How does a protein hold on to a helical surface crowded with charges? Acidic and basic side chains are comfortable in water, so a binder has to repay them for the water it displaces, while fitting against the nonpolar groups between them. That is the problem posed by our target, a lysozyme inhibitor LprI-like N-terminal domain-containing protein from Candidatus Competibacteraceae.

Here is the target: MPIKFMAALFTGLFVISHSVIAEECSSRSENSVSIMDCFSARYKAADQELNVIYSEAMKALSSDGKKKLKESQEAWLNYRDASLELITEVNRKTGSTGNFIIEDYRATLVKKRASELKYILSGPNAGPAEW

And here is our starting binder, a nanobody of 121 residues: QVQLVESGGGLVQPGGSLRLSCAASGFDFDDYRMYWVRQPPGKGLEWVSGITLLSRSTIYADSVEGRFTIIRDNDKKMVYLQMTSLKTEDTAVYYCAKGTSITSDGDFDYEGQGTQVTVSS

Folding the sequences together gives this model.
């Protein structure tokens, strides 16, 4: 049975689907430093994936497509920053648990953006880029 | 190949103004967030300011907000820091920095020698 479904026992039906990776990081280590390293690695992997997708798209898109991708990326970066400020505020004074929640969300945002760009750029006029 | 060349520093009195410049080359400048960071004498590196790809958002350290303005010119591949109401605690070597990736906002690289700002009566 996949380890992802084992994590379902942690939080019940309603929370598990969006916290599987965060729960995995929490359950892999007995100290906060190792848990934060796990979240940092997930963020870095998602960031690398998104950079590859963006860079390949910039090679393949038309001049107008490049401009539109830059505008979309600028808007997404602003959205991400504002969302991180909000989750930080609502988790203030929660110690290590709050830090885990914030770092899980940071990685999740980037991974979701990578998936979103793959979908958007699957159209026939996106060029020959490989993801 | 990445080059960031800072200039515009100098000796100023408290309350004075300076404009720092950073000339960028060797990378796709328009695709990266840009930052100013500083190193005060005998201290570690401090983040000062950041600006997004298209200048739609700027952010400042609490200690400089309202006094410093970051500006970028994507056509000229330049970043500026307009500093006003300078204080002795603003004395530092100032570096221009680029994000390590096109999506990173927490990691940056600085490549230049920096430019010295000295605020003294």
């Amino acid at each position: 049975m996949p380890i992802k479904f084992m994590a379902a026992l942690f939080t019940g039906l309603f929370v598990i689907s969006h916290s599987v990776i965060a729960e995995e990081c929490s359950s892999r280590s007995e100290n906060s430093v190792s848990i934060m390293d796990c979240f940092s690695a997930r963020y870095k992997a998602a960031d690398q994936e998104l950079n590859v997708i963006y860079s390949e798209a910039m090679k393949a898109l038309s001049s107008d497509g490049k401009k539109k991708l830059k505008e979309s990326q600028e808007a997404w970066l602003n959205y991400r920053d504002a969302s991180l400020e909000l989750i930080t505020e609502v988790n203030r004074k929660t110690g290590s648990t709050g830090n885990f929640i914030i770092e899980d969300y940071r990685a999740t945002l980037v991974k979701k953006r990578a998936s979103e760009l793959k979908y958007i750029l699957s159209g026939p006029n996106a060029g020959p880029a490989e993801w | 190949q990445v080059q960031l060349v800072e200039s515009g520093g100098g000796l100023v009195q408290p309350g004075g103004s300076l404009r720092l410049s950073c000339a960028a080359s060797g990378f796709d400048f328009d695709d990266y967030r840009m930052y100013w960071v500083r190193q005060p004498p005998g201290k570690g590196l401090e983040w000062v300011s950041g600006i997004t790809l298209l200048s739609r958002s700027t952010i400042y350290a609490d200690s400089v907000e309202g006094r410093f303005t970051i500006i970028r010119d994507n056509d000229k591949k330049m970043v500026y820091l307009q500093m006003t109401s300078l204080k002795t605690e603003d004395t530092a070597v100032y570096y221009c920095a680029k994000g390590t990736s096109i999506t990173s906002d927490g990691d940056f690289d600085y490549e230049g020698q920096g430019t010295q700002v000295t605020v003294s009566s």

Numbering runs sequentially along each chain, without any antibody convention. Every structure and binding effect here is predicted by computation, and none is measured in a laboratory.

At the outset, binder residues 30 to 33 meet the target's Y54, K70 and D81. Binder residues 52 to 56 gather around the target's E74, and 101 to 105 lie against its D47, N51 and R80. Each mutant is made from, and compared with, the best design so far, which we call the incumbent.

## Mutant 1: L53T

The L53T form of the binder is predicted to grip the target less tightly. L53 makes a backbone hydrogen bond with the target's E74. Threonine could in principle keep that bond, so the leucine side chain may matter too, but the mutant yields no reliable bound structure to check.

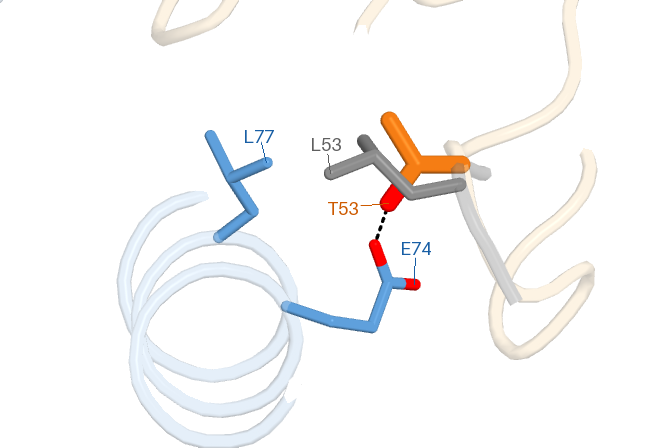
L53T, with the old side chain in gray, the new one in orange, and target residues E74 and L77 in blue. These views use one predicted model apiece and draw its polar contacts as dashes; the text follows the consensus of the predictions, so the two can differ.

## Mutant 2: R56K

The R56K variant is expected to keep the affinity of the incumbent. Lysine gives up arginine's salt bridge to the target's E71, but retains the packing and backbone hydrogen bond with E74. That bridge seems dispensable, though a tie leaves the incumbent in place.

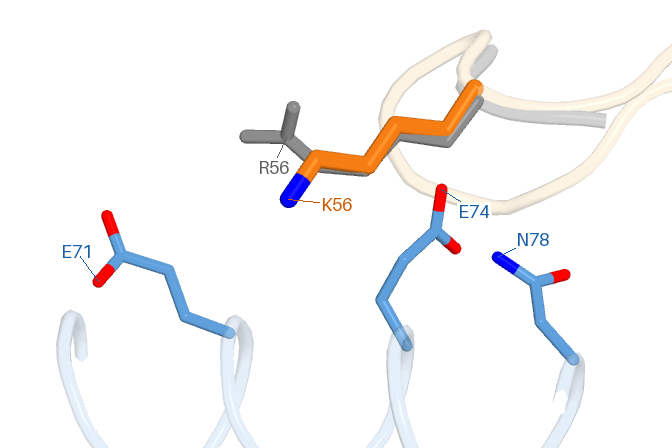
R56K beside target residues E71, E74 and N78.

## Mutant 3: R56H and D105W

With R56H and D105W, the modelled binder appears to bind less tightly. R56 contacts the target's E71 and E74, while D105 rests against its R80, near the like charge of D81. Neither new ring can be placed with confidence, and we cannot divide the blame between them.

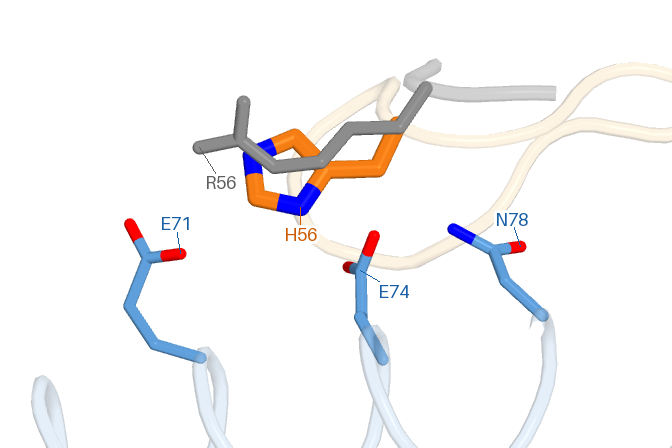
R56H with target residues E71, E74 and N78.

## Mutant 4: L54G

Swapping in L54G is predicted to leave a weaker binder. L54 lies against the target's E71 and E74, with a backbone hydrogen bond to the latter. The mutant's placement is uncertain, but glycine removes the packing surface and frees the backbone, and either could be costly.

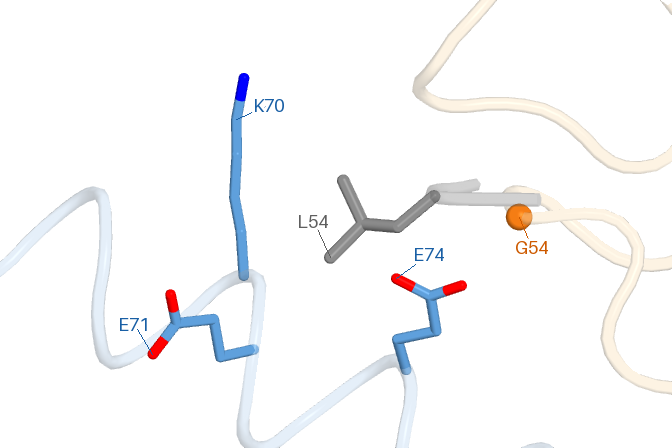
L54G facing target residues K70, E71 and E74.

## Mutant 5: S55I and S104D

The computed effect of S55I with S104D on binding is negative. S55 only grazes the target's E74, and S104 its Y43, D47 and R80. Added bulk at 55 or an acid near D47 might be responsible, but we have no dependable structure and neither substitution alone.

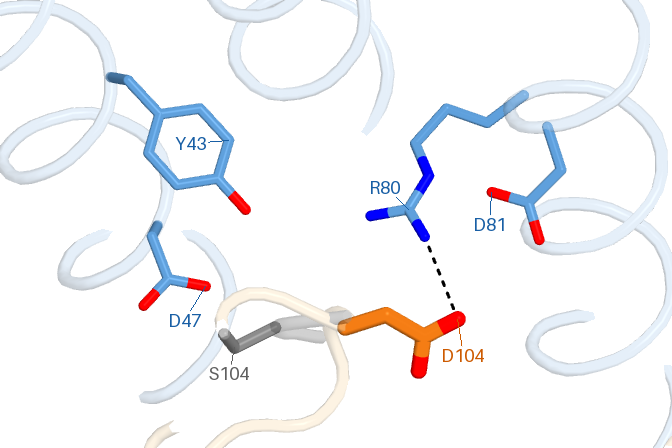
S104D among target residues Y43, D47, R80 and D81.

## Mutant 6: S55R and R56K

The form carrying S55R and R56K is predicted to hold the target less tightly. Both original residues sit by the target's E74, and their replacements' contacts are unresolved. Since R56K alone is neutral, suspicion falls on S55R, perhaps too large here despite its complementary charge.

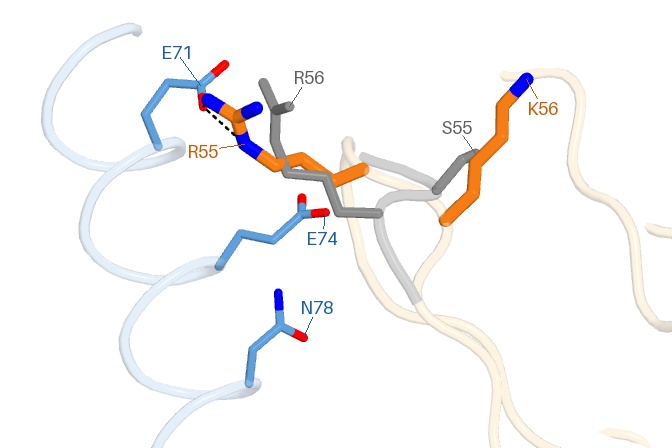
S55R and R56K with target residues E71, E74 and N78.

## Mutant 7: L54R

The L54R variant is expected to lose affinity. You might imagine arginine pairing with the target's E71 or E74, the glutamates that leucine touches, yet no convincing complex emerges. Taken with the glycine result, this suggests that position 54 depends on leucine's nonpolar shape.

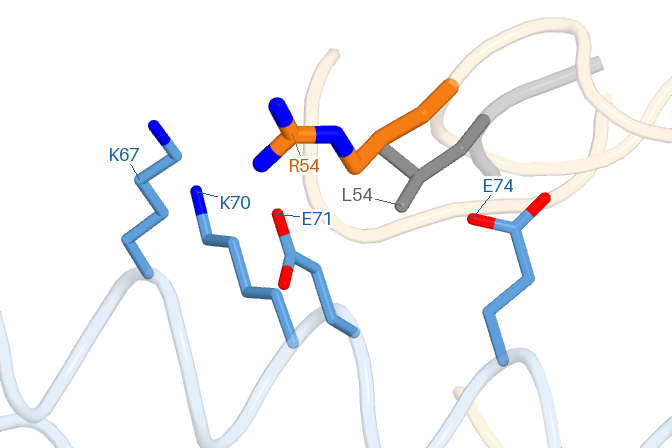
L54R near target residues K67, K70, E71 and E74.

## Mutant 8: T52L and R56K

With T52L and R56K, the modelled binder appears to bind about as tightly. Position 52 trades its hydrogen bond to the target's E74 for packing against E74 and L77, and position 56 again loses the E71 bridge.

Elsewhere, binder L53 gains contact with target Q73 and L77, and binder S57 hydrogen bonds to N78. The links from binder D31 to K70 and from binder S101 to N51 disappear. Gains and losses plausibly cancel, and the starting design remains the incumbent.

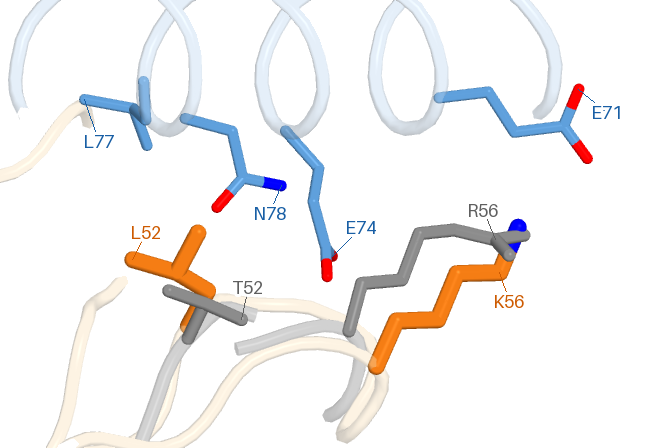
T52L and R56K beside target residues E71, E74, L77 and N78.

## Mutant 9: D31S

Swapping in D31S is predicted to make a stronger binder. Serine keeps aspartate's hydrogen bond and packing with the target's Y54, while dropping its salt bridge to K70. Binder D30 now nestles against K70 and binder L53 against L77, although S101 loses its bond to target N51. Perhaps a neutral hydroxyl is cheaper than a charge to tuck against tyrosine. We carry D31S forward.

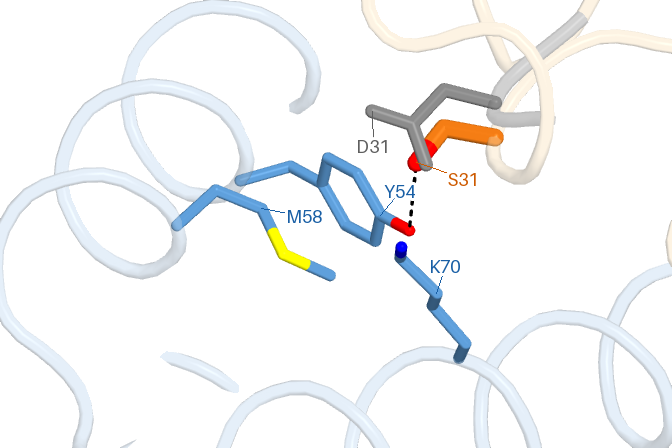
D31S with target residues Y54, M58 and K70.

## Mutant 10: L54Y and I102Q

The computed effect of L54Y with I102Q on binding is strongly negative. Binder L54 covers the target's E71 and E74, and I102 its N51 and Y54. Disturbing both aliphatic contacts could explain so large a fall, but the mutant has no trustworthy bound arrangement, and neither substitution is isolated.

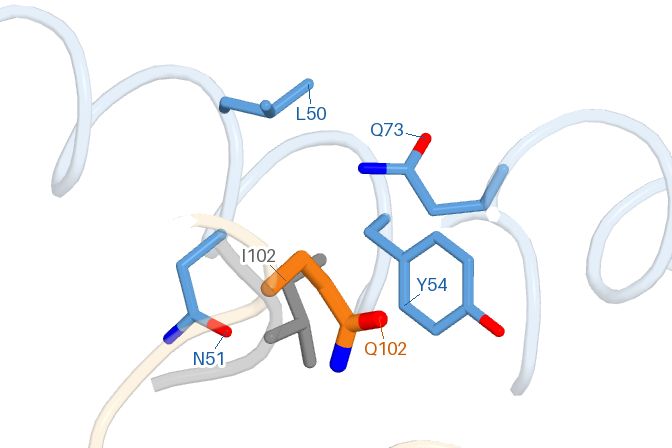
I102Q among target residues L50, N51, Y54 and Q73.

## Mutant 11: I102V

The I102V form is predicted to grip less tightly. Valine touches the same target residues, N51 and Y54, and keeps the backbone hydrogen bond with N51, so the contacts do not explain the loss. Being one carbon smaller, it may fill the space less well.

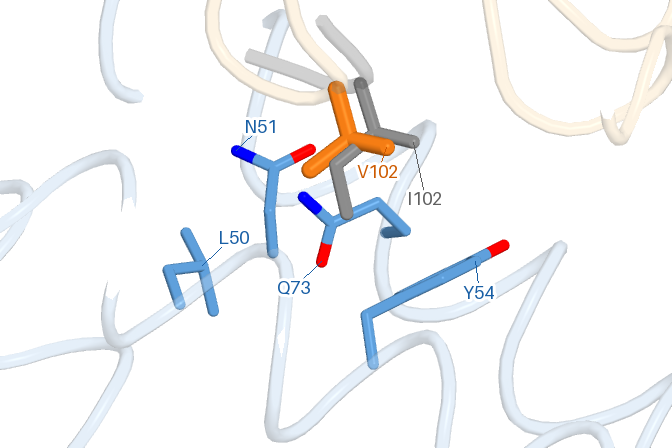
I102V against target residues L50, N51, Y54 and Q73.

## Mutant 12: D105K

The D105K variant is expected to lose affinity for the target. In the current incumbent, D105 forms a salt bridge with the target's R106. Lysine forfeits it and merely leans on the target's D81, apparently a poor exchange.

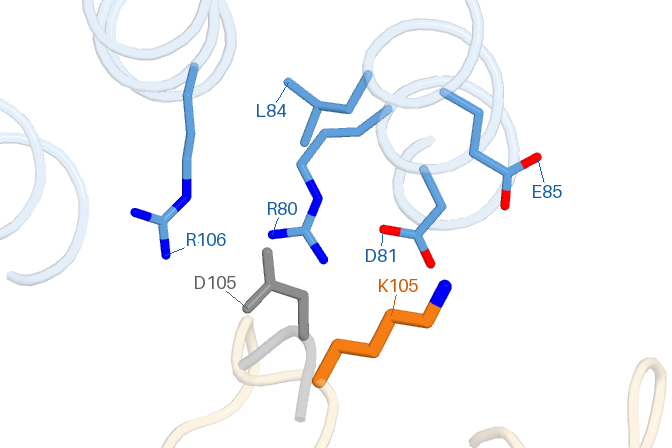
D105K with target residues R80, D81, L84, E85 and R106.

## Mutant 13: T103S

With T103S, the modelled binder appears to bind more tightly. Serine preserves the hydrogen bond to the target's D47, the packing against W76 and the backbone bond with R80, and adds a hydrogen bond to N51. It lets go of target L50, which binder I102 picks up. Removing a methyl group may let the loop settle more snugly. T103S joins the incumbent.

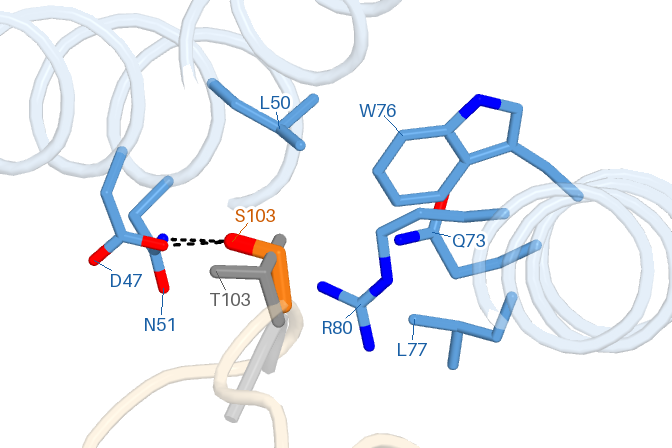
T103S amid target residues including D47, L50, N51, W76 and R80.

## Mutant 14: S55A

Swapping in S55A is predicted to give a stronger binder. Alanine, like serine, scarcely reaches the target's E74, and the only other change brings binder D105 near the like charge of target D81. The contacts therefore offer no explanation, though alanine might suit the loop's shape. We keep S55A.

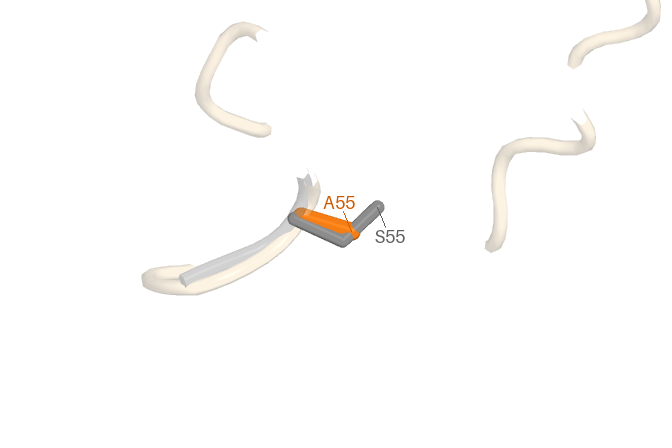
S55A, with no target residue near enough to be drawn.

## Mutant 15: R56K

On this incumbent, the computed effect of R56K on binding is neutral. The salt bridge to the target's E71 goes, packing against E74 stays, and a backbone hydrogen bond with E74 appears. Again the bridge seems to count for little, and the incumbent stands.

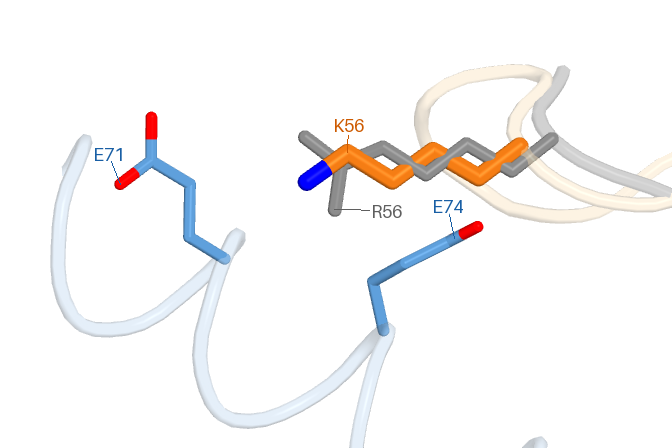
R56K next to target residues E71 and E74.

## Mutant 16: I102N

The I102N form is predicted to grip the target far less tightly. I102 now fits against the target's L50, N51 and Y54, whereas the asparagine mutant finds no credible docking. A polar amide is probably a poor substitute for hydrocarbon between a leucine and an aromatic ring.

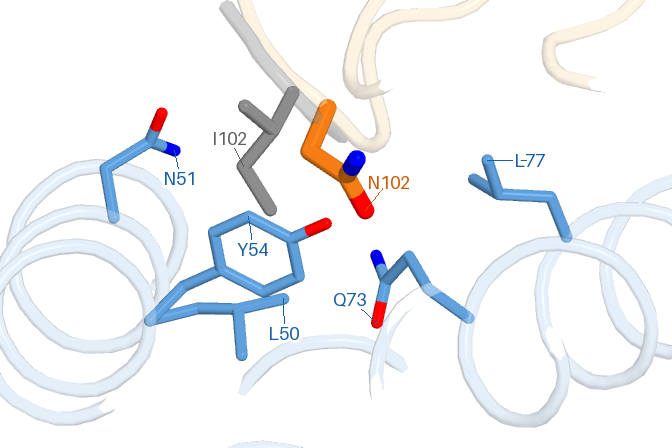
I102N laid onto the earlier design's pose, with target residues L50, N51, Y54, Q73 and L77.

## Mutant 17: T52S and R56K

The variant with T52S and R56K is expected to gain affinity. S52 keeps threonine's hydrogen bond to the target's E74, K56 exchanges the E71 bridge for a backbone bond with E74, and binder S103 recovers a contact with target W76 that had lapsed. R56K alone is neutral on this same incumbent, which points to T52S, either by itself or together with lysine. Both substitutions go forward.

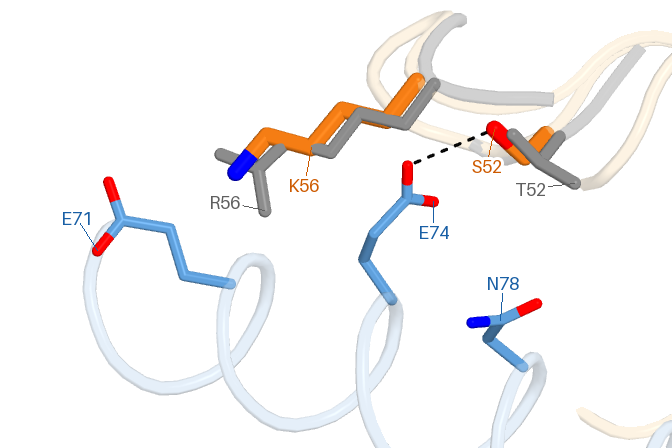
T52S and R56K alongside target residues E71, E74 and N78.

## Mutant 18: L53I

With L53I, the modelled binder appears to bind about as tightly as the incumbent. Isoleucine keeps the contact with the target's Q73 and the backbone bond with E74, while shifting its other packing from L77 to E74. Binder K56 loses its backbone bond, and binder D105 no longer crowds target D81. These changes may balance, and L53 stays.

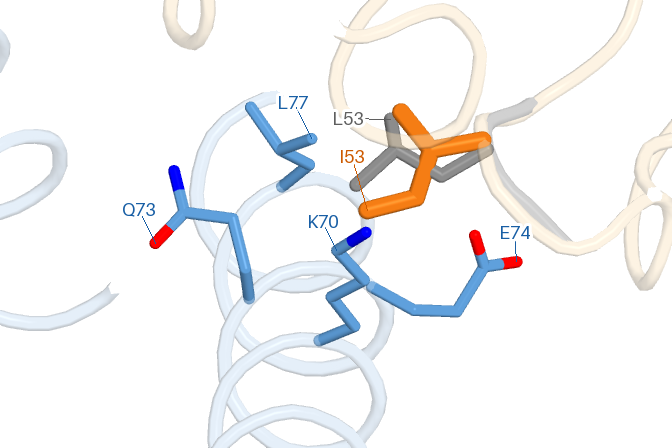
L53I with target residues K70, Q73, E74 and L77.

## What this target wants

The best design overall carries D31S, T52S, S55A, R56K and T103S. It is predicted to bind far better than the starting design, with moderate confidence in the modelled interface.

Here is its sequence: QVQLVESGGGLVQPGGSLRLSCAASGFDFDSYRMYWVRQPPGKGLEWVSGISLLAKSTIYADSVEGRFTIIRDNDKKMVYLQMTSLKTEDTAVYYCAKGTSISSDGDFDYEGQGTQVTVSS

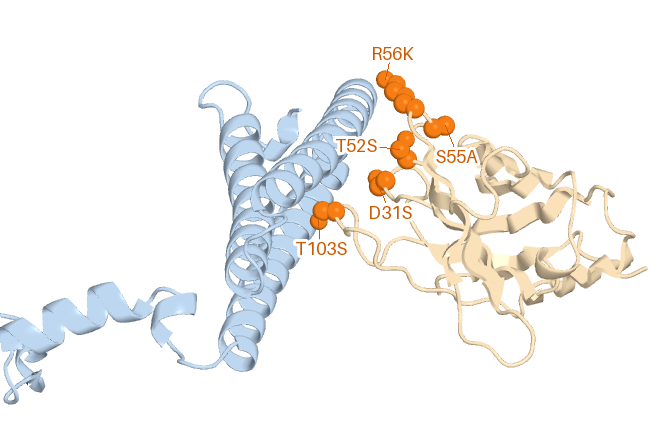
The whole final complex, with the target in pale blue, the binder in pale orange, and side chains that differ from the start as orange spheres.

The predictions favor well-fitted aliphatic side chains surrounded by small polar ones. The clearest preference is for isoleucine at binder position 102, against the target's L50, N51 and Y54. Around the target's E74, they favor leucine at binder position 54 and either leucine or isoleucine at 53.

For hydrogen bonding, they favor serine at 31, facing the target's Y54, at 103, facing its D47 and N51, and probably at 52, facing its E74. Alanine does best among the residues tried at 55.

Charge needs judging case by case. In the final model, binder D28 and D30 pair with target K70, and binder R33 with target D81, though no mutant tests those residues. The salt bridges from 31 and 56 appear expendable, and 56 accepts lysine or arginine.

Finally, the predictions argue against a shorter or polar residue at 102, threonine at 53, glycine at 54, and new positive charge at 54, 105 and probably 55, however inviting the nearby acids look.